Designing a nanobody against cytidine deaminase

This site on cytidine deaminase poses a mixed chemical problem: a binder must accommodate acidic side chains, nonpolar patches and exposed strand backbone, all close together. Every structure and binding outcome here is computed, and none comes from an experiment.

Target sequence: MNGFELTEQKINQLVELALRARERAYVPYSHFRVGACLMSTNGTLYCGCNIENASYTPTNCAERTAVFKAVYEGERQFSAIAVASDSENFTAPCGVCRQVLAEFCDAEMPVICINRAGEYKILALGELLPLAFSKKDME

Starting nanobody: EVQLVESGGGLVQPGRSLTLSCAASGFVASLSYEGWYRQAPGKQRELVAAILRKFIIIADSVKGRFTISRDNAKNSIYLQMNSLRPEDTALYYCAARVRGRIDDYWGQGTQVTVSS

A model of the two together, with the target as the first chain:
Amino acid sequence: MNGFELTEQKINQLVELALRARERAYVPYSHFRVGACLMSTNGTLYCGCNIENASYTPTNCAERTAVFKAVYEGERQFSAIAVASDSENFTAPCGVCRQVLAEFCDAEMPVICINRAGEYKILALGELLPLAFSKKDME
Amino acid sequence: EVQLVESGGGLVQPGRSLTLSCAASGFVASLSYEGWYRQAPGKQRELVAAILRKFIIIADSVKGRFTISRDNAKNSIYLQMNSLRPEDTALYYCAARVRGRIDDYWGQGTQVTVSS
């Protein structure tokens, strides 16, 4: 039941942690910080920030950092993710990160998109994943 | 486009129950997020309860007292409000979002007043 129901208190916790994770970003090239906080179905939280690389392609996004840490710890099922950045717009995962999330996360999973002011909107992962959405429609 | 019409508000005594209804019309087949928000005088609008596909989102202040539900045949959502308290007094708004969009559609609101 708890992994099915998402309380405002839990949402606010995820938002705060994603914003704090953003502050840890390694972004000397873009100067654009992203933070994320991922919750497993057992309630454990895994935060991440973007970590850039001079050759660009090895750059690791905040969501991916969080997912890889969680998977390393044995997690396979997740109930929510919050994503924050320096953008004034509500932050959604990038295309690559959407695909990494789609590997482990239900299309129905809440994605808490945070703007620079700390306001948020919640969307389902499947609404953000054109490739994953296409696979779902074909299956 | 989507139109949302709230109903069921009114004056009730503390401890009583009230059911709010929100009927959606227009392009309703693609709604992905539907919920109830409220705004008390001088306060910011706050989330009360919402349905995101199969997930329920619920405000801490109303958990255990309020229940959100959807009737797909009627394209309507409901807010069952039990054990009402004076602090639940507010203008209650229905909101909905079309799949793949970030902007919400809003109803005009229905007043709930809880007082002796």
């Amino acid at each position: 039941m708890n992994g099915f129901e998402l309380t405002e208190q839990k949402i606010n916790q995820l938002v705060e942690l994603a914003l704090r994770a953003r502050e840890r970003a390694y972004v000397p090239y873009s100067h654009f910080r992203v933070g994320a906080c991922l919750m497993s179905t057992n309630g454990t939280l895994y935060c991440g920030c973007n970590i850039e690389n001079a050759s660009y392609t090895p750059t690791n996004c905040a969501e991916r950092t969080a997912v890889f840490k969680a998977v390393y710890e044995g997690e396979r099922q997740f109930s929510a993710i919050a994503v924050a950045s320096d953008s004034e717009n509500f932050t959604a995962p990038c295309g690559v990160c959407r695909q990494v999330l789609a590997e482990f996360c239900d299309a129905e999973m809440p994605v808490i998109c945070i703007n620079r002011a700390g306001e948020y909107k919640i969307l389902a992962l499947g609404e953000l994943l054109p490739l994953a959405f296409s696979k779902k429609d074909m299956e | 486009e989507v139109q949302l019409v709230e109903s069921g508000g009114g004056l009730v005594q503390p401890g009583r129950s009230l059911t709010l209804s929100c009927a959606a019309s227009g392009f309703v087949a693609s709604l992905s997020y539907e919920g109830w928000y409220r705004q008390a005088p001088g306060k910011q609008r706050e989330l009360v309860a919402a349905i995101l596909r199969k997930f329920i989102i619920i405000a801490d202040s109303v958990k255990g007292r309020f229940t959100i539900s959807r009737d797909n045949a009627k394209n309507s959502i409901y807010l069952q409000m039990n054990s009402l308290r004076p602090e639940d007094t507010a203008l209650y708004y229905c909101a909905a979002r079309v799949r793949g969009r970030i902007d919400d559609y809003w109803g005009q609101g229905t007043q709930v007043t809880v007082s002796s």

Numbering runs sequentially along each chain, not by an antibody scheme. Each variant makes one or more swaps in the template, the best binder so far.

1. Problem: What would you expect from Ile56→Asp in the binder's CDR2? Solution: Expect weaker binding, likely. Ile56 forms a backbone hydrogen bond with target Leu6, whereas the variant cannot be placed reliably. A charge may be costly beside paired strands, where it would have to shed water. The template stays.

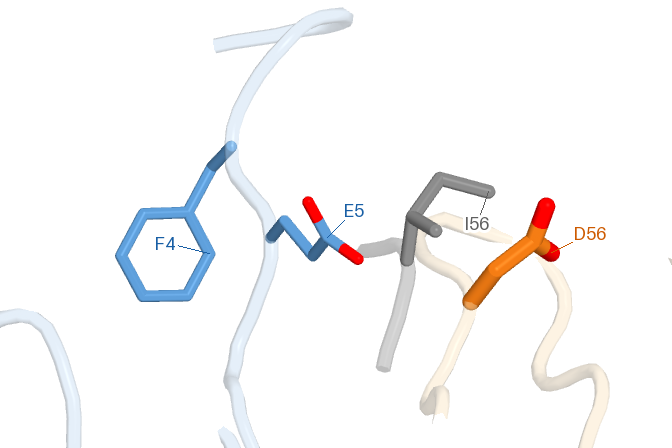
Ile56→Asp beside target Phe4 and Glu5, with the old side chain gray, the new one orange and target residues blue. In every panel, a dashed line is a polar contact in that particular model; only those that persist from model to model count as bonds in the text.

2. Problem: Compare the CDR2 variant Phe55→Val with the template: which is predicted to bind more tightly? Solution: The variant, which becomes the template. Phe55 rests against target Phe4, Glu108, Met109 and Pro110. Valine keeps only Phe4 and Pro110, while binder Ile56 gains contact with target Glu5. The smaller, β-branched residue may help the strands settle together.

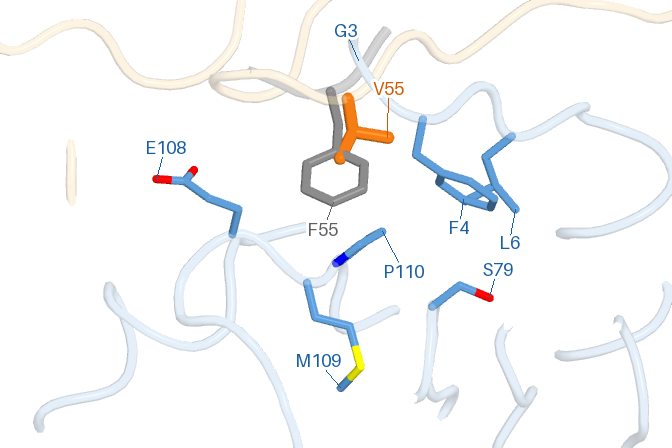
Phe55→Val with target Phe4, Glu108, Met109 and Pro110.

3. Problem: How would you characterise the impact of Lys54→Arg, in CDR2, on the bound state? Solution: Its modelled stability is essentially unaltered. Both side chains touch target Glu108, and arginine adds a salt bridge, perhaps worth little in competition with water. The template keeps lysine.

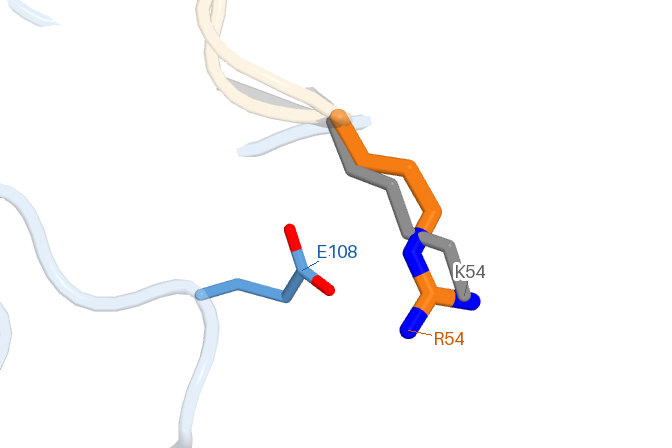
Lys54→Arg beside target Glu108.

4. Problem: Does Arg99→Tyr, in CDR3, make the nanobody bind better? Solution: Yes, predicted binding goes up. Arginine lies against target Glu127. Tyrosine retains that contact and hydrogen-bonds to the backbone of target Gly126 and Glu127, which plausibly explains the gain. Binder Arg97 also loses a close approach to the like-charged target Lys121. Tyr99 joins the template.

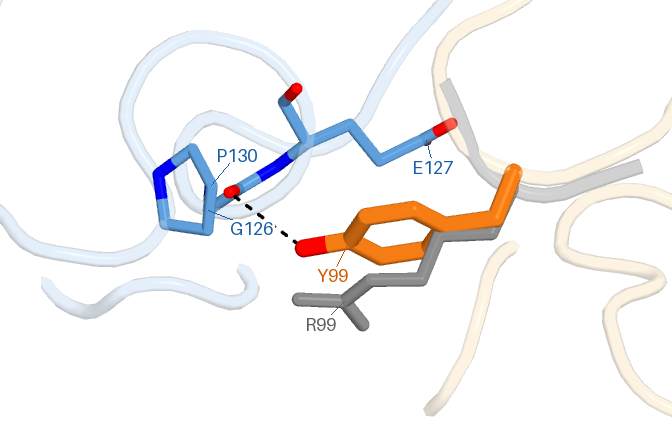
Arg99→Tyr with target Gly126, Glu127 and Pro130.

5. Problem: How does predicted affinity change with Lys54→Arg and Tyr99→Pro together? Solution: It falls, and neither swap is kept. Arg54 touches target Glu108 as lysine does. Proline loses tyrosine's hydrogen bonds and only grazes target Glu127, which also loses its bond to binder Gly100. Since Lys54→Arg alone is neutral in variant 3, proline is the likelier cause.

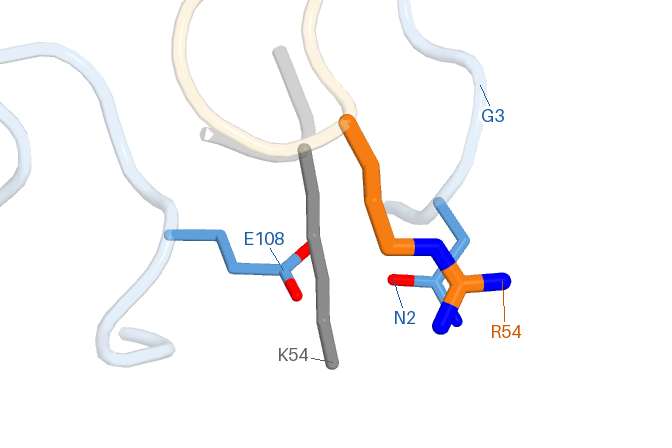
Lys54→Arg with target Asn2, Gly3 and Glu108.

6. Problem: What would you expect from Ile57→Tyr in CDR2? Solution: Expect much weaker binding. Isoleucine sits against target Ile122, a natural nonpolar pairing, while the variant has no dependable bound arrangement. The aromatic ring may be too bulky here. Ile57 stays.

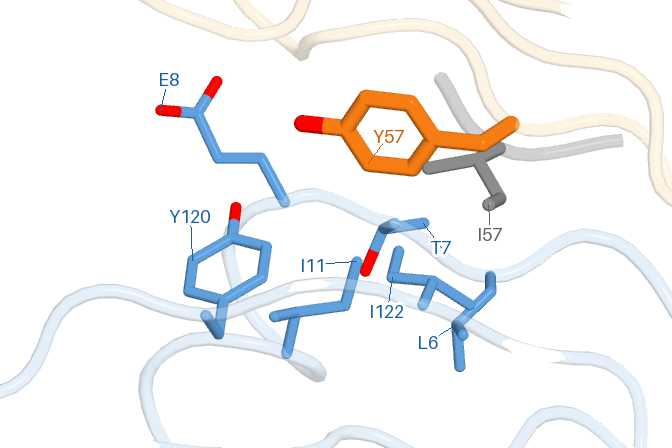
Ile57→Tyr with target Leu6, Ile11, Tyr120 and Ile122.

7. Problem: Which is predicted to bind more tightly, the CDR2 variant Leu52→Trp or the template? Solution: The template, which stands. Tryptophan keeps leucine's contacts with target Pro110, Ile122, Leu123 and Ala124 and adds a hydrogen bond to the Ile122 backbone. However, the binder shifts, losing its Ser32 bond to target Glu127, its Lys54 contact with target Glu108 and its Val55 contact with target Phe4. Making room for the ring apparently costs more than it returns.

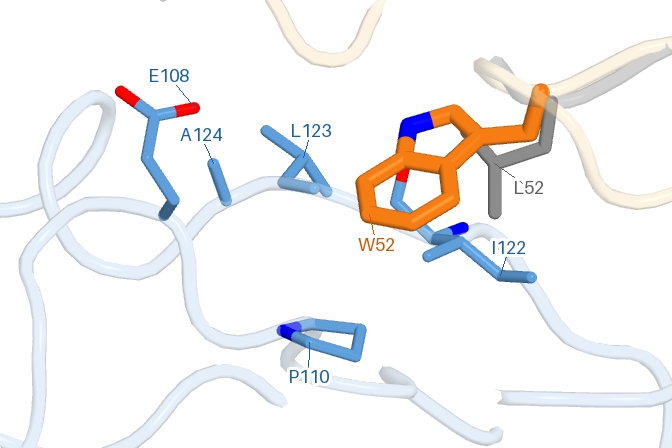
Leu52→Trp near target Pro110, Ile122, Leu123 and Ala124, with the old binder laid onto the new pose.

8. Problem: How does Leu52→Met affect the bound state? Solution: Its computed stability is about the same, so leucine stays. Methionine touches target Leu123 and Ala124 but gives up Pro110 and Ile122. New contacts between binder Asp60 and target Glu8 may compensate.

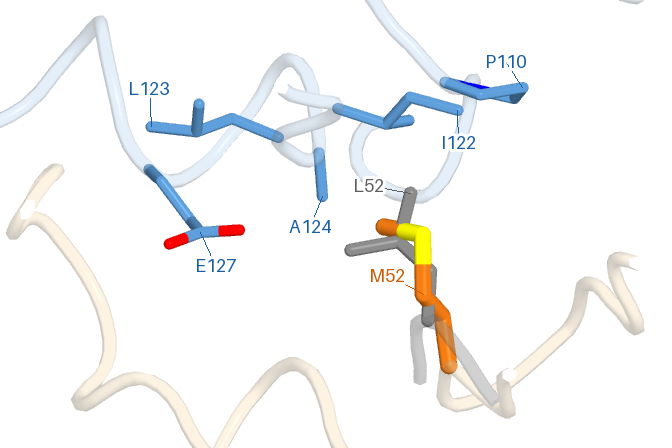
Leu52→Met with target Pro110, Ile122, Leu123 and Ala124.

9. Problem: Does Ile102→Glu, in CDR3, improve binding? Solution: No, predicted binding is far worse. Glutamate keeps the backbone hydrogen bond to target Lys121 but loses isoleucine's packing against target Phe90 and Lys121, and forms no salt bridge. Binder Tyr99 and Gly100 also lose their hydrogen bonds to the target, suggesting that nonpolar packing here steadies the loop. Ile102 stays.

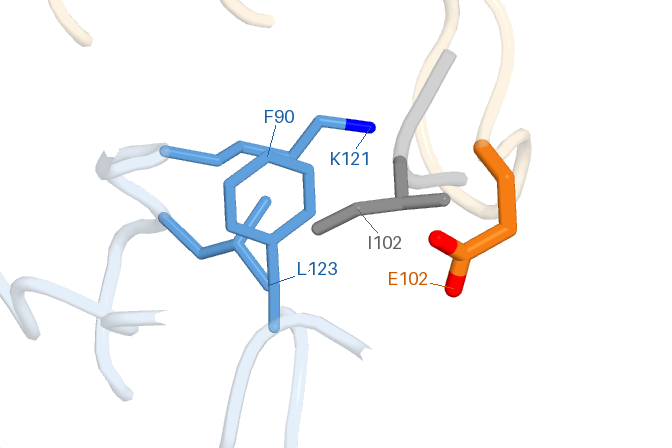
Ile102→Glu with target Phe90, Lys121 and Leu123.

10. Problem: What happens to predicted affinity with Arg53→Leu and Ile56→Thr, both in CDR2? Solution: It rises, and both swaps enter the template. Leu53 keeps arginine's contacts with target Glu108 and Ala124, without the Glu108 salt bridge. Thr56 preserves backbone pairing with target Phe4 and Leu6 but no longer touches Glu5. Binder Val55 gains contact with target Met1, and binder Asp60 with target Glu8. Neither swap is tested alone, so neither can take the credit.

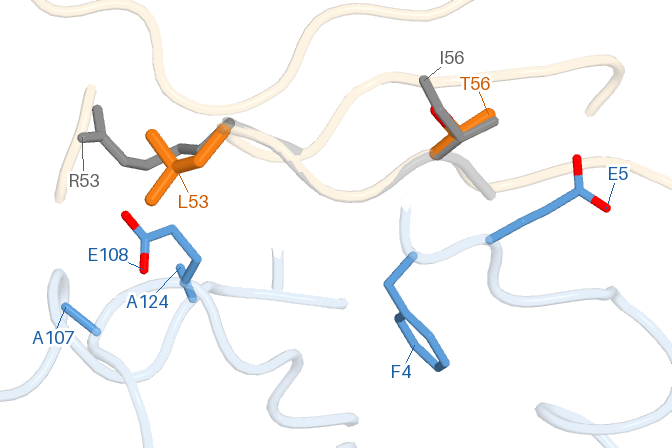
Arg53→Leu and Ile56→Thr with target Phe4, Glu5, Glu108 and Ala124.

11. Problem: What would you expect from Tyr99→Lys? Solution: Expect much weaker binding. Despite its complementary charge, lysine scarcely reaches target Glu127, and tyrosine's packing and hydrogen bonds at target Gly126 and Glu127 vanish. This helical patch seems to prefer a ring bearing a hydroxyl to a flexible cation. Tyr99 stays.

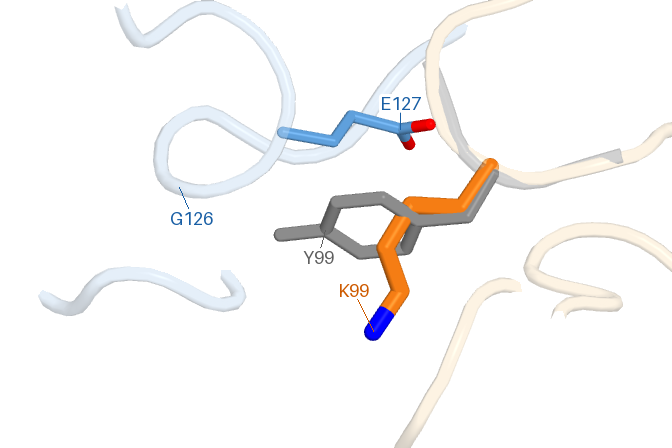
Tyr99→Lys beside target Gly126 and Glu127.

12. Problem: Compare Leu52→Val with the template: which is predicted to bind more tightly? Solution: The template, by a wide margin, so it stands. Shorter valine retains target Ile122, Leu123 and Ala124 but misses Pro110, and binder Val55 loses target Met1. Methionine also misses Pro110 with no net penalty, so the contacts do not fully explain the drop.

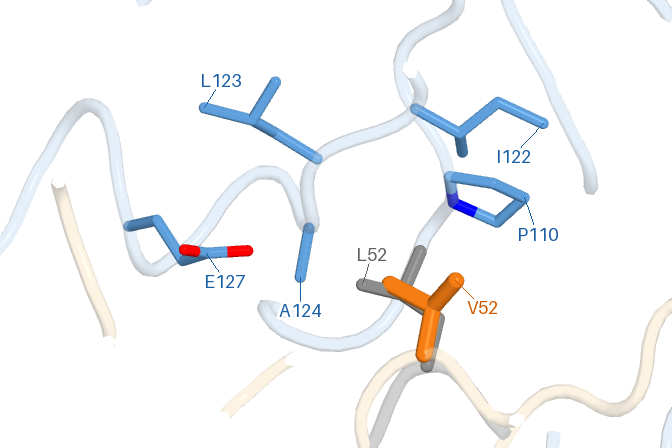
Leu52→Val with target Pro110, Ile122, Leu123 and Ala124.

13. Problem: What does Asp104→Gln, in CDR3, do to the bound state? Solution: It is predicted to be destabilised. Aspartate forms a salt bridge with target Lys121, whereas neutral glutamine finds no lasting partner. Binder Ile102 also loses its backbone bond to that lysine, so the charge pair may hold it in position. Asp104 stays.

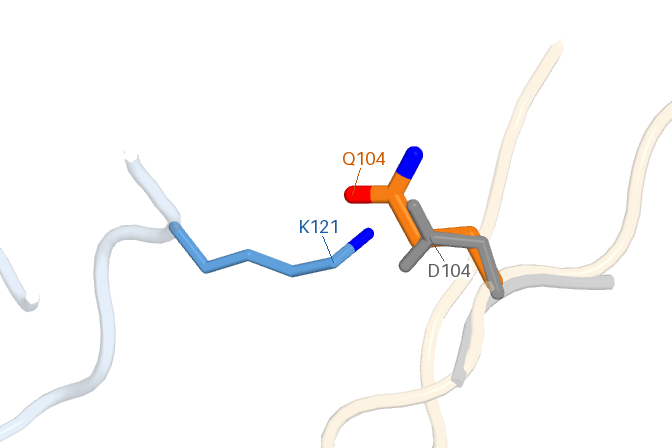
Asp104→Gln beside target Lys121.

14. Problem: Do Ala59→Lys in CDR2 and Gly100→Tyr in CDR3 together improve binding? Solution: No, predicted binding is far worse, and neither is kept. Lys59 forms a salt bridge with target Glu8, which alanine only brushes. Tyr100 lies against target Glu127 and Leu131 but lacks glycine's backbone bond to Glu127. Binder Tyr99 loses its bond to target Gly126, and packing at target Met1 and Thr7 is lost too. The losses may outweigh the gains, but either swap could be responsible.

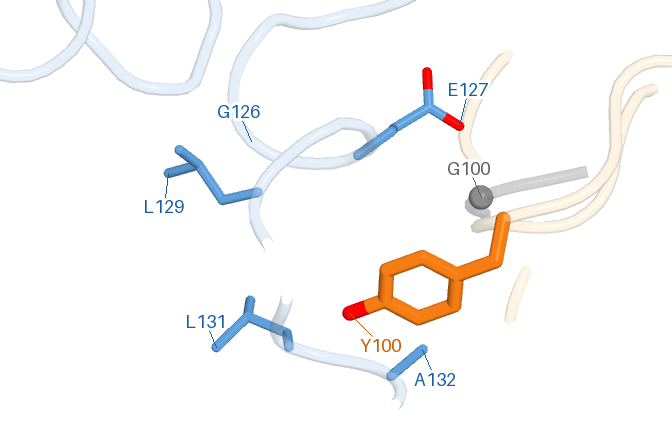
Gly100→Tyr with target Gly126, Glu127 and Leu131.

15. Problem: How does predicted affinity respond to Leu52→Trp now that the template carries Leu53 and Thr56? Solution: It falls steeply, and leucine stays. Leucine's fit against target Pro110, Ile122, Leu123 and Ala124 gives way to a complex too uncertain to interpret. Excess bulk is again a plausible cause.

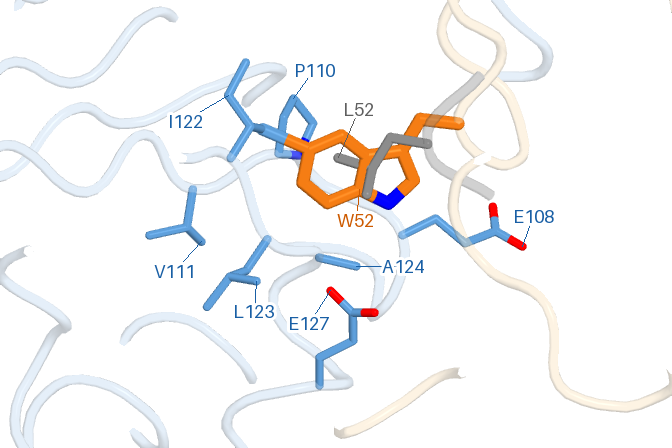
Leu52→Trp with target Pro110, Ile122, Leu123 and Ala124.

The best design is variant 10, which carries Arg53→Leu, Phe55→Val, Ile56→Thr and Arg99→Tyr. It is predicted to bind far better than the start, with moderate confidence in its modelled interface.

Final nanobody: EVQLVESGGGLVQPGRSLTLSCAASGFVASLSYEGWYRQAPGKQRELVAAILLKVTIIADSVKGRFTISRDNAKNSIYLQMNSLRPEDTALYYCAARVYGRIDDYWGQGTQVTVSS

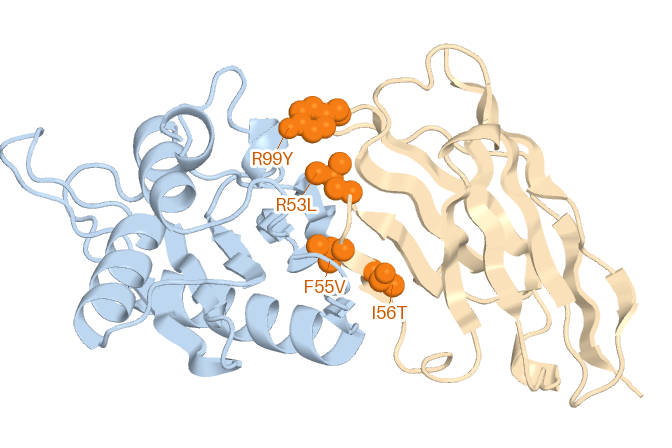
The final complex, with the target pale blue, the binder pale orange and side chains that differ from the start as orange spheres.

The predictions favor a CDR2 that pairs backbone to backbone, through Thr56 and Ile58, with target Phe4, Leu6 and Glu8. Around it they favor modest aliphatic side chains: Leu52 against target Pro110 and Ile122 to Ala124, Val55 against target Phe4 and Pro110, and isoleucine at 57. Methionine is tolerated at binder position 52, and lysine or arginine at 54. Framework Asp60 and Lys63 extend the interface to target Gln9 and Glu5.

In CDR3, they favor Tyr99 bonding to the backbone of target Gly126 and Glu127, with Gly100 and CDR1's Ser32 also holding that glutamate. Nonpolar Ile102 and acidic Asp104 share target Lys121.

The binder substitutions to avoid, as modelled, are large rings at 52 or 57, valine at 52, acids at 56 or 102, lysine or proline at 99, glutamine at 104, and Lys59 combined with Tyr100. Overall, fit and backbone hydrogen bonds appear to count for more here than added salt bridges.